# Interface substitutions in a minibinder against phosphohistidine phosphatase SixA

The starting design is an 89-residue minibinder that meets its target, the phosphohistidine phosphatase SixA from a Phycisphaerae bacterium, with three helices and a connecting loop. All structures and outcomes described here are computed, and none rests on a binding measurement.

Target sequence: MKTLLILRHAESGWKELGLTDRDRPLDNRGRRDAPLIGALLSRKHLKPGLIVSSTARRALTTAETVADNCDYGSAVQADHRLYLAKPETVIDVVRSLAGDASTVLLVGHNPGLRELIALLTGAVETFPTAALAQVQLSITAWREIRVSTRGTLVNIWRPKNPPN

Starting design: QSLTARDRANIASLKALDKALLAIIEHASDPDIKKRLIIIKEDQKDDLPSEVISYRGEIESLKARASESVRPLFDRYLALLDELEARNQ

A model of the two together, with the target as the first chain:
């Protein structure tokens, strides 16, 4: 049994002039939500053995903030293949990088992540920025993961609409 | 502090895309297509142009399944995507 934690990067915005898409930072809401995801992982005892992230600034900042808030203790592994990746590519990255980790956290982008959840579990769910999905896979090694692999959506957490 | 002209045009494009998506949702008769478009609309809140452009394949797949009467509304959405993509190349 392996656990794949799928995280869509926290909210990013338009305040920074002249930036390319890859360089867009988190906005105020994103900076508020990202630490809460780390705290959630700690409370649920879902500390990942590996965190892998898209190289986009918004994704990597999200991943690093989560790492800091769940006592991950290692450097986040950035991989450019995850930038705006389709589900097939995400699976390839996980297969190649996850090693012996029991729980892997993957931080990336829509629509690829929503499509990946549907591909692996059959669940058709909204997946807004900062949403976290817990997928349990009936594999014993990450090298076994394929586009045909099936799993169970154990939990999905979405950020709450703030009162302010 | 102020947005560039390009950023303002991109924001206008995203608003037009959202409105066009809502029009498809309002006229789609197939409950599965309607459900999937509602999910796309919710997920696209605050998406950047690159992310919205990445939905092209999913939109085209839904268009292929849609009734002939709503396909022109899909075509309008896809035309707006073409404009957004051209601006951001």
């Amino acid at each position: 049994m392996k656990t794949l934690l799928i995280l869509r990067h926290a909210e990013s915005g338009w305040k920074e002039l002249g930036l390319t898409d890859r360089d867009r930072p988190l906005d105020n809401r994103g900076r508020r939500d990202a630490p809460l995801i780390g705290a959630l992982l700690s409370r649920k005892h879902l500390k990942p053995g590996l965190i892998v992230s898209s190289t986009a600034r918004r994704a990597l900042t999200t991943a690093e903030t989560v790492a800091d808030n769940c006592d991950y203790g290692s450097a986040v592994q950035a991989d450019h293949r995850l930038y705006l990746a389709k589900p097939e590519t995400v699976i390839d990255v996980v297969r190649s990088l996850a090693g012996d980790a029991s729980t892997v956290l993957l931080v990336g982008h829509n629509p690829g992540l929503r499509e990946l959840i549907a591909l692996l579990t059959g669940a058709v769910e909204t997946f807004p920025t900062a949403a976290l999905a817990q997928v349990q896979l009936s594999i014993t090694a990450w090298r076994e993961i394929r586009v045909s692999t099936r799993g169970t959506l154990v939990n999905i957490w979405r950020p709450k609409n703030p009162p302010n | 502090q102020s947005l560039t002209a390009r950023d303002r045009a991109n924001i206008a494009s995203l608003k037009a895309l959202d409105k066009a998506l809502l029009a498809i949702i309002e006229h789609a008769s197939d409950p599965d297509i309607k459900k999937r478009l509602i999910i796309i609309k919710e997920d696209q809140k605050d998406d950047l142009p690159s992310e919205v452009i990445s939905y092209r394949g999913e939109i085209e797949s839904l268009k292929a399944r849609a009734s002939e009467s709503v396909r022109p509304l899909f075509d309008r959405y896809l035309a707006l995507l073409d404009e957004l993509e051209a601006r951001n190349q």

Helix 1 of the binder gathers around the target's Trp14, while helix 2 lies against target Arg114 and the loop from Val124 to Phe127. The binder's connecting loop and helix 3 face target Arg8, His9, Asp21, Arg58 and Pro111, and also reach Trp14. Each mutant carries one substitution in the best design so far and is compared with that design. Only improvements are carried forward.

## Helix 2 and the target loop around Thr126

Assuming the binder acquires E42Y, the complex is predicted to be less stable. Binder Glu42 rests against target Thr126, whereas tyrosine only grazes it. The larger aromatic side chain apparently finds no surface here to make up for the packing it gives away.

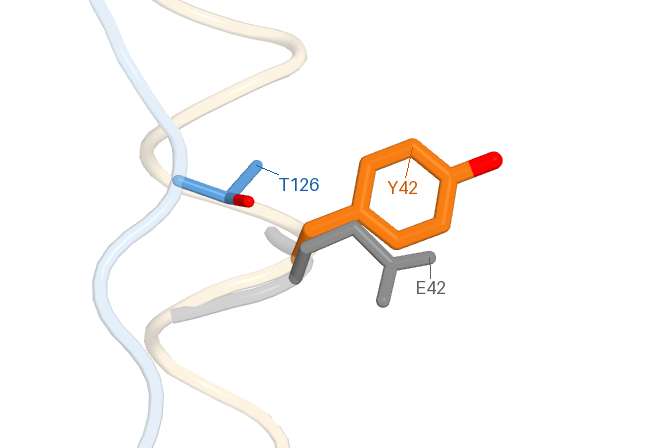
E42Y beside target Thr126, with the old side chain in gray, the new one in orange and the target in blue, as in every close-up. Each close-up shows one of several predicted models, with close polar atoms joined by dashes; some don't hold up in repeat predictions, and the text doesn't count them.

The binder bearing I39S is predicted to engage the target far less tightly than the best design so far. Binder Ile39 packs against target Arg114, Val124 and Thr126, but serine only brushes Arg114 and Thr126. Binder Asp43 also loses its hydrogen bond to target Asn110, and binder Asn10 and Glu42 lose their packing on target Trp14 and Thr126, respectively. A small polar side chain probably leaves this site underfilled and loosens the interface around it.

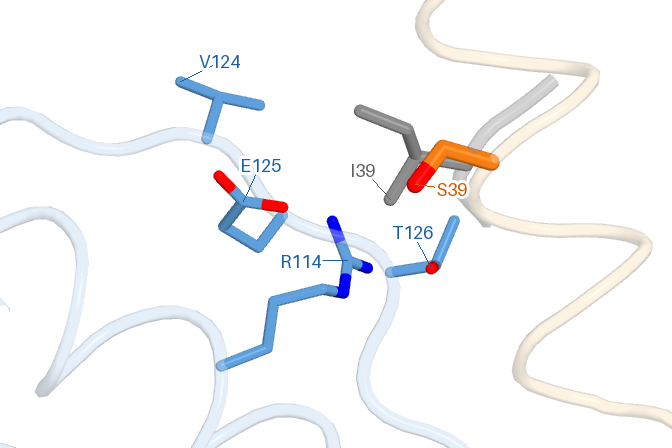
I39S with target Arg114, Val124, Glu125 and Thr126.

In this model, R36K appears to leave the binder no better or worse at binding the target. Binder Arg36 makes only glancing contact with target Val124, and lysine has no persistent partner. A few contacts change elsewhere, but the substitution preserves the positive charge at a peripheral position, which may be why it matters little.

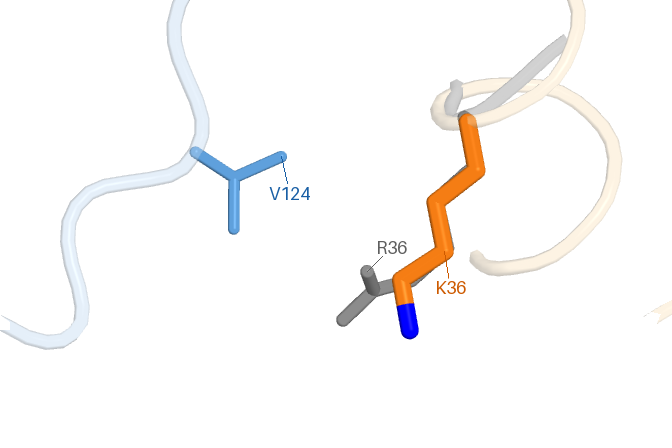
R36K near target Val124.

## The connecting loop and the start of helix 3

With the best design so far as the baseline, L48T keeps predicted affinity about level. Leu48, in the binder's loop, lies against target Trp14, Arg24 and Arg58. Threonine retains the first two contacts and adds a hydrogen bond to target Asp21. Meanwhile, binder Ser50 loses its own bond to Asp21, and binder Asp7 loses its packing on Trp14 and its salt bridge with Arg24. The new polar contact may offset these losses.

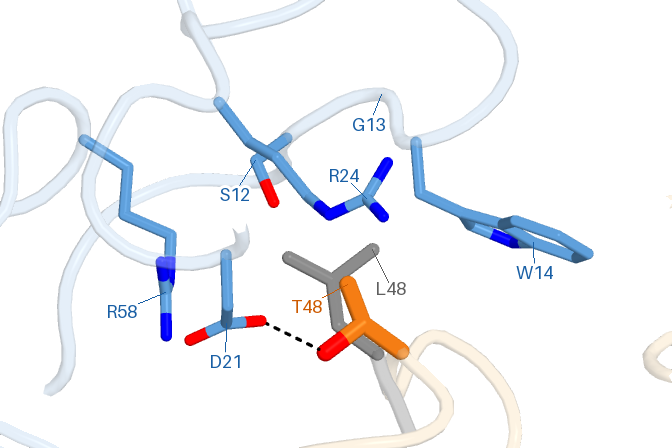
L48T among target Trp14, Asp21, Arg24 and Arg58.

One would expect the E51A mutant to bind far more weakly than the best design so far. Glu51, in binder helix 3, forms a hydrogen bond with target His9 and a salt bridge with target Arg58, while alanine makes no lasting contact. Binder Asp7 also lets go of target Trp14 and Arg24, and binder Asp43 of target Thr126. The likely cause is the removal of a carboxylate that complements a basic part of the target.

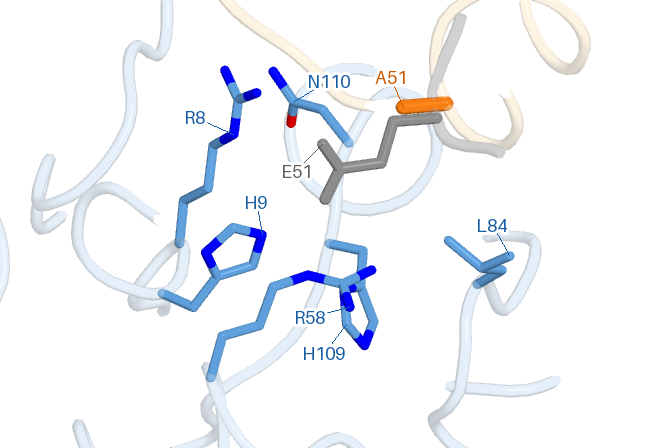
E51A with nearby target residues, including Arg8, His9 and Arg58.

If the binder instead acquires E51R, the modelled complex is far less stable. Arginine gives up the interactions with target His9 and Arg58 and leans on target Leu84, and the binder shifts position. New backbone hydrogen bonds form with target Arg8 and Arg24, but binder Asp7 and Asn10 leave target Trp14. A long polar side chain is evidently not enough, and the target's arginines probably repel the positive charge.

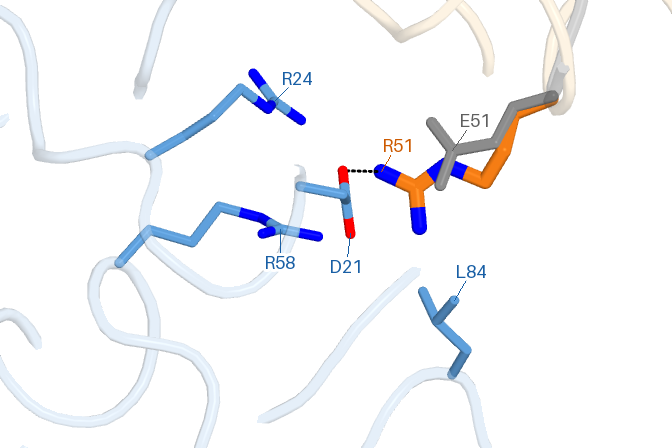
E51R with target Asp21, Arg24, Arg58 and Leu84, the old binder superimposed on the new pose.

## Helix contacts around target Arg114 and Trp14

The binder bearing I39V is predicted to engage the target more tightly than the best design so far, and the substitution is carried forward. Valine keeps the contacts of isoleucine with target Arg114, Val124 and Thr126. Binder Lys35 and Arg36 now pack against Val124, and binder Asp46 gains a hydrogen bond to the backbone of target Thr129, although binder Asp43 loses a backbone hydrogen bond to target Arg8. Being one carbon smaller, valine may let helix 2 settle closer while preserving the branched hydrophobic surface that serine lacks.

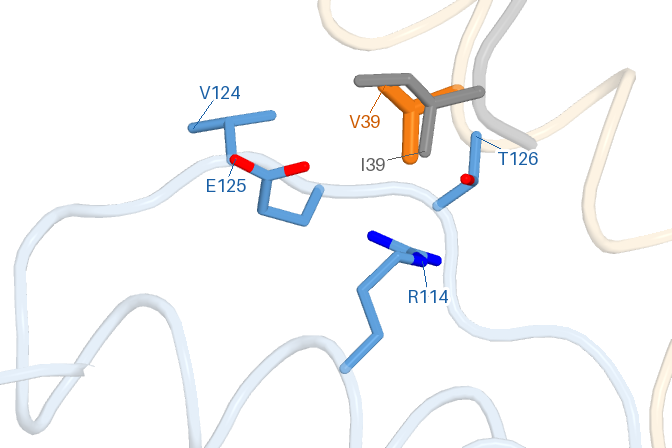
I39V with target Arg114, Val124, Glu125 and Thr126.

In this model, D7F appears to leave the binder better at binding the target, and it joins I39V in the best design so far. Before the substitution, Asp7 in binder helix 1 packs only against target Trp14, whereas phenylalanine also reaches target Lys15 and Leu17. The ring plausibly covers more of the nonpolar surface of this loop. The gain comes even though binder Leu48 loses contact with target Arg24 and binder Glu51 loses its salt bridge with target Arg58.

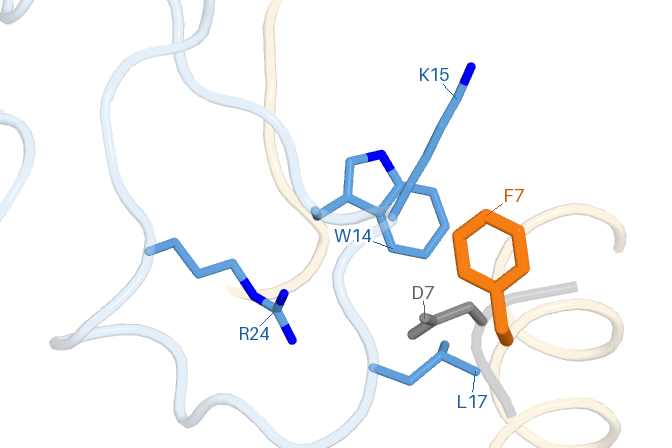
D7F with target Trp14, Lys15, Leu17 and Arg24.

Against this new baseline, E58R sharply lowers predicted affinity. Glu58, in binder helix 3, forms a salt bridge with target Arg114 while lying against the like-charged target Glu115. Arginine still touches Glu115 but loses the bridge, and the return of the one between binder Glu51 and target Arg58 does not compensate. Pairing with Arg114 seems to matter more than relieving repulsion from Glu115.

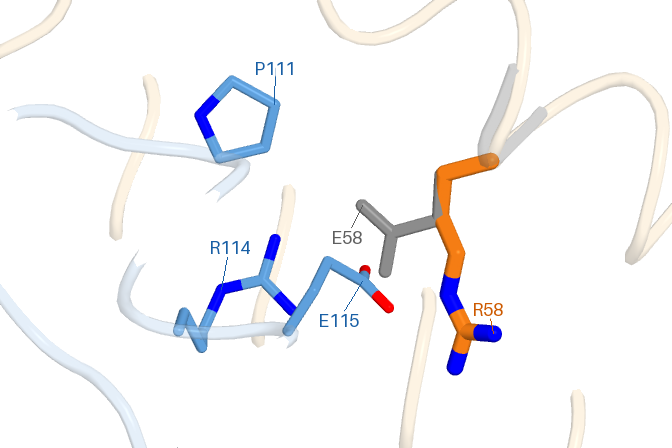
E58R with target Pro111, Arg114 and Glu115.

One would expect the F7N mutant to bind about as tightly as the best design so far, so Phe7 stays. Asparagine gives up target Trp14 and Leu17, but remains against target Lys15 and forms a hydrogen bond to its backbone. Binder Ile11, Asp46 and Leu48 also gain contacts with target Lys15, Arg8 and Arg24, respectively. Together these appear to stand in for the ring, suggesting that position 7 need not be aromatic and that removing the charge of aspartate may be part of the earlier gain.

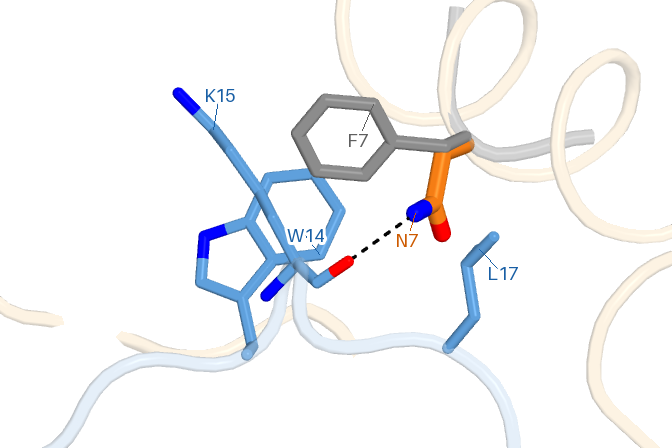
F7N with target Trp14, Lys15 and Leu17.

## The connecting loop and the surrounding helices

Should the binder acquire L48I, the complex is predicted to be far less stable. Both leucine and isoleucine pack against target Trp14 and Arg58. Elsewhere, binder Asp46 loses a hydrogen bond to target Thr129, and binder Glu51 regains its bridge to Arg58. These contacts do not explain so large a loss. Nor does branching near the backbone suffice as a reason, since threonine shares that feature and is tolerated in the starting design.

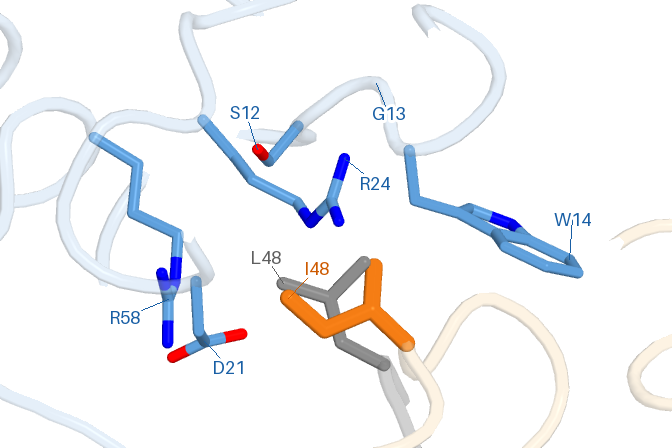
L48I among target Trp14, Asp21, Arg24 and Arg58.

The binder bearing T4E is computed to engage the target about as tightly as the best design so far. At this position in helix 1, threonine and glutamate both merely skim target Leu17, and no other contact changes. The added charge probably lies too near the rim of the interface to matter.

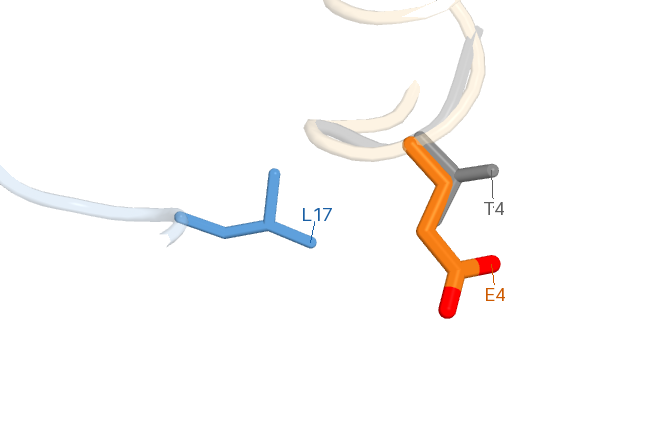
T4E near target Leu17.

In this model, D43N appears to leave the binder much worse at binding the target. Asp43, in binder helix 2, forms a salt bridge with target Arg114 and hydrogen bonds with target Asn110 and the Phe127 backbone, and it packs against Thr126 and Phe127. Asparagine keeps the Phe127 contacts, but loses Asn110 and Thr126 and holds Arg114 by only a hydrogen bond. Binder Asp46 also detaches from target Thr129. Because the two side chains are nearly the same size, the result points to a need for the charged carboxylate.

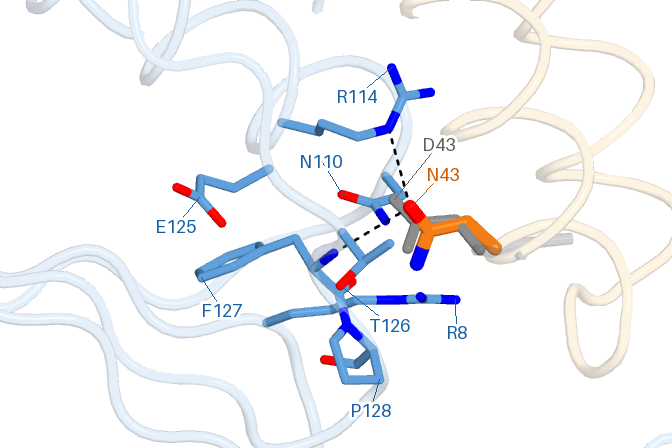
D43N with nearby target residues, including Asn110, Arg114, Thr126 and Phe127.

Relative to the best design so far, P49V keeps predicted affinity near baseline. Pro49 begins binder helix 3 and rests on target Trp14. Valine makes no consistent contact with the target, and binder Asn10 also leaves Trp14. The other binder residues around the tryptophan may make these two contacts dispensable.

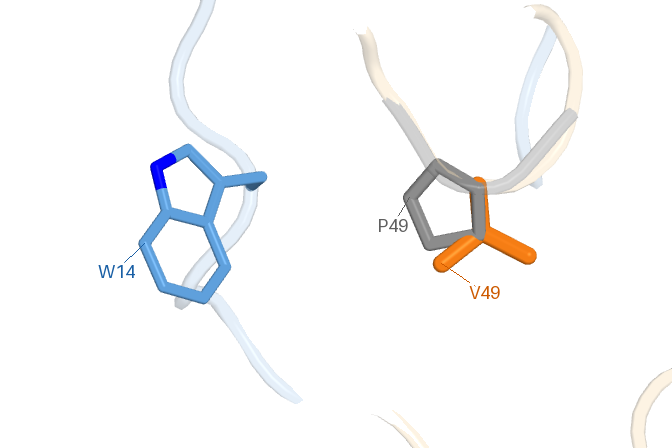
P49V near target Trp14.

One would expect the E51D mutant to bind far more weakly than the best design so far. In that design, binder Glu51 forms a salt bridge with target Arg8 and a hydrogen bond with target His9. The mutant cannot be placed reliably on the target, so its contacts are unknown. Aspartate keeps the charge but is one methylene shorter, which tentatively suggests that reach matters as well.

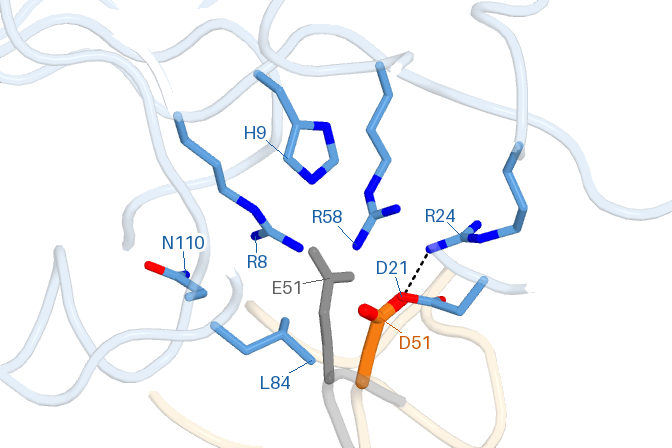
E51D with target residues including Arg8, His9 and Arg58.

Assuming the binder acquires K35F, the modelled complex is far less stable. Lysine and phenylalanine at this helix 2 position both lie against target Val124. In the mutant, however, binder Arg36 no longer packs there and binder Asp46 loses its packing on target Thr129, while binder Glu51 regains its bridge to target Arg58. The rigid ring may disturb the seating of the helix, though the contacts only partly account for the size of the loss.

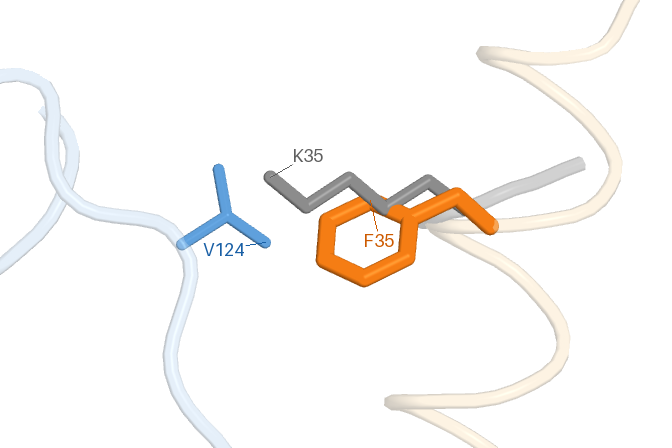
K35F beside target Val124.

## The interface as a whole

The best design overall carries I39V and D7F. It is predicted to bind far better than the starting design, and its interface is modelled with confidence.

Final design: QSLTARFRANIASLKALDKALLAIIEHASDPDIKKRLIVIKEDQKDDLPSEVISYRGEIESLKARASESVRPLFDRYLALLDELEARNQ

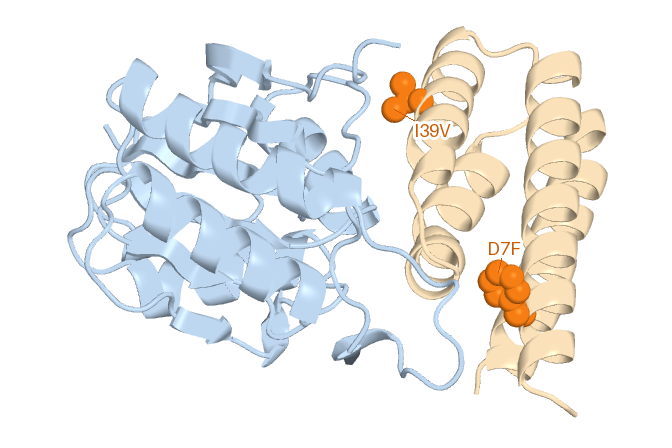
The final complex, with the target in pale blue, the binder in pale orange and the substituted side chains, Phe7 and Val39, as orange spheres.

The predictions favor a binder that presents well-placed carboxylates to the arginines of SixA. Binder Asp43 and Glu58 both pair with target Arg114, while binder Glu51 reaches target His9 together with Arg8 or Arg58. Removing the charge at position 43 or 51, reversing it at 51 or 58, and shortening the side chain at 51 all carry large predicted penalties.

Around these charges, the predictions favor closely fitted packing. Binder position 39 does best with a compact hydrophobic residue against target Val124 and Thr126, with valine ahead of isoleucine and serine far behind. Binder position 7 suits an uncharged side chain that engages the target loop from Trp14 to Leu17, whether through the ring of phenylalanine or the amide of asparagine. Binder Glu42, Leu48 and Lys35 are worth retaining, and tyrosine, isoleucine and phenylalanine, respectively, are best avoided there. Binder positions 4, 36 and 49 each tolerate the one substitution tried, with no predicted gain.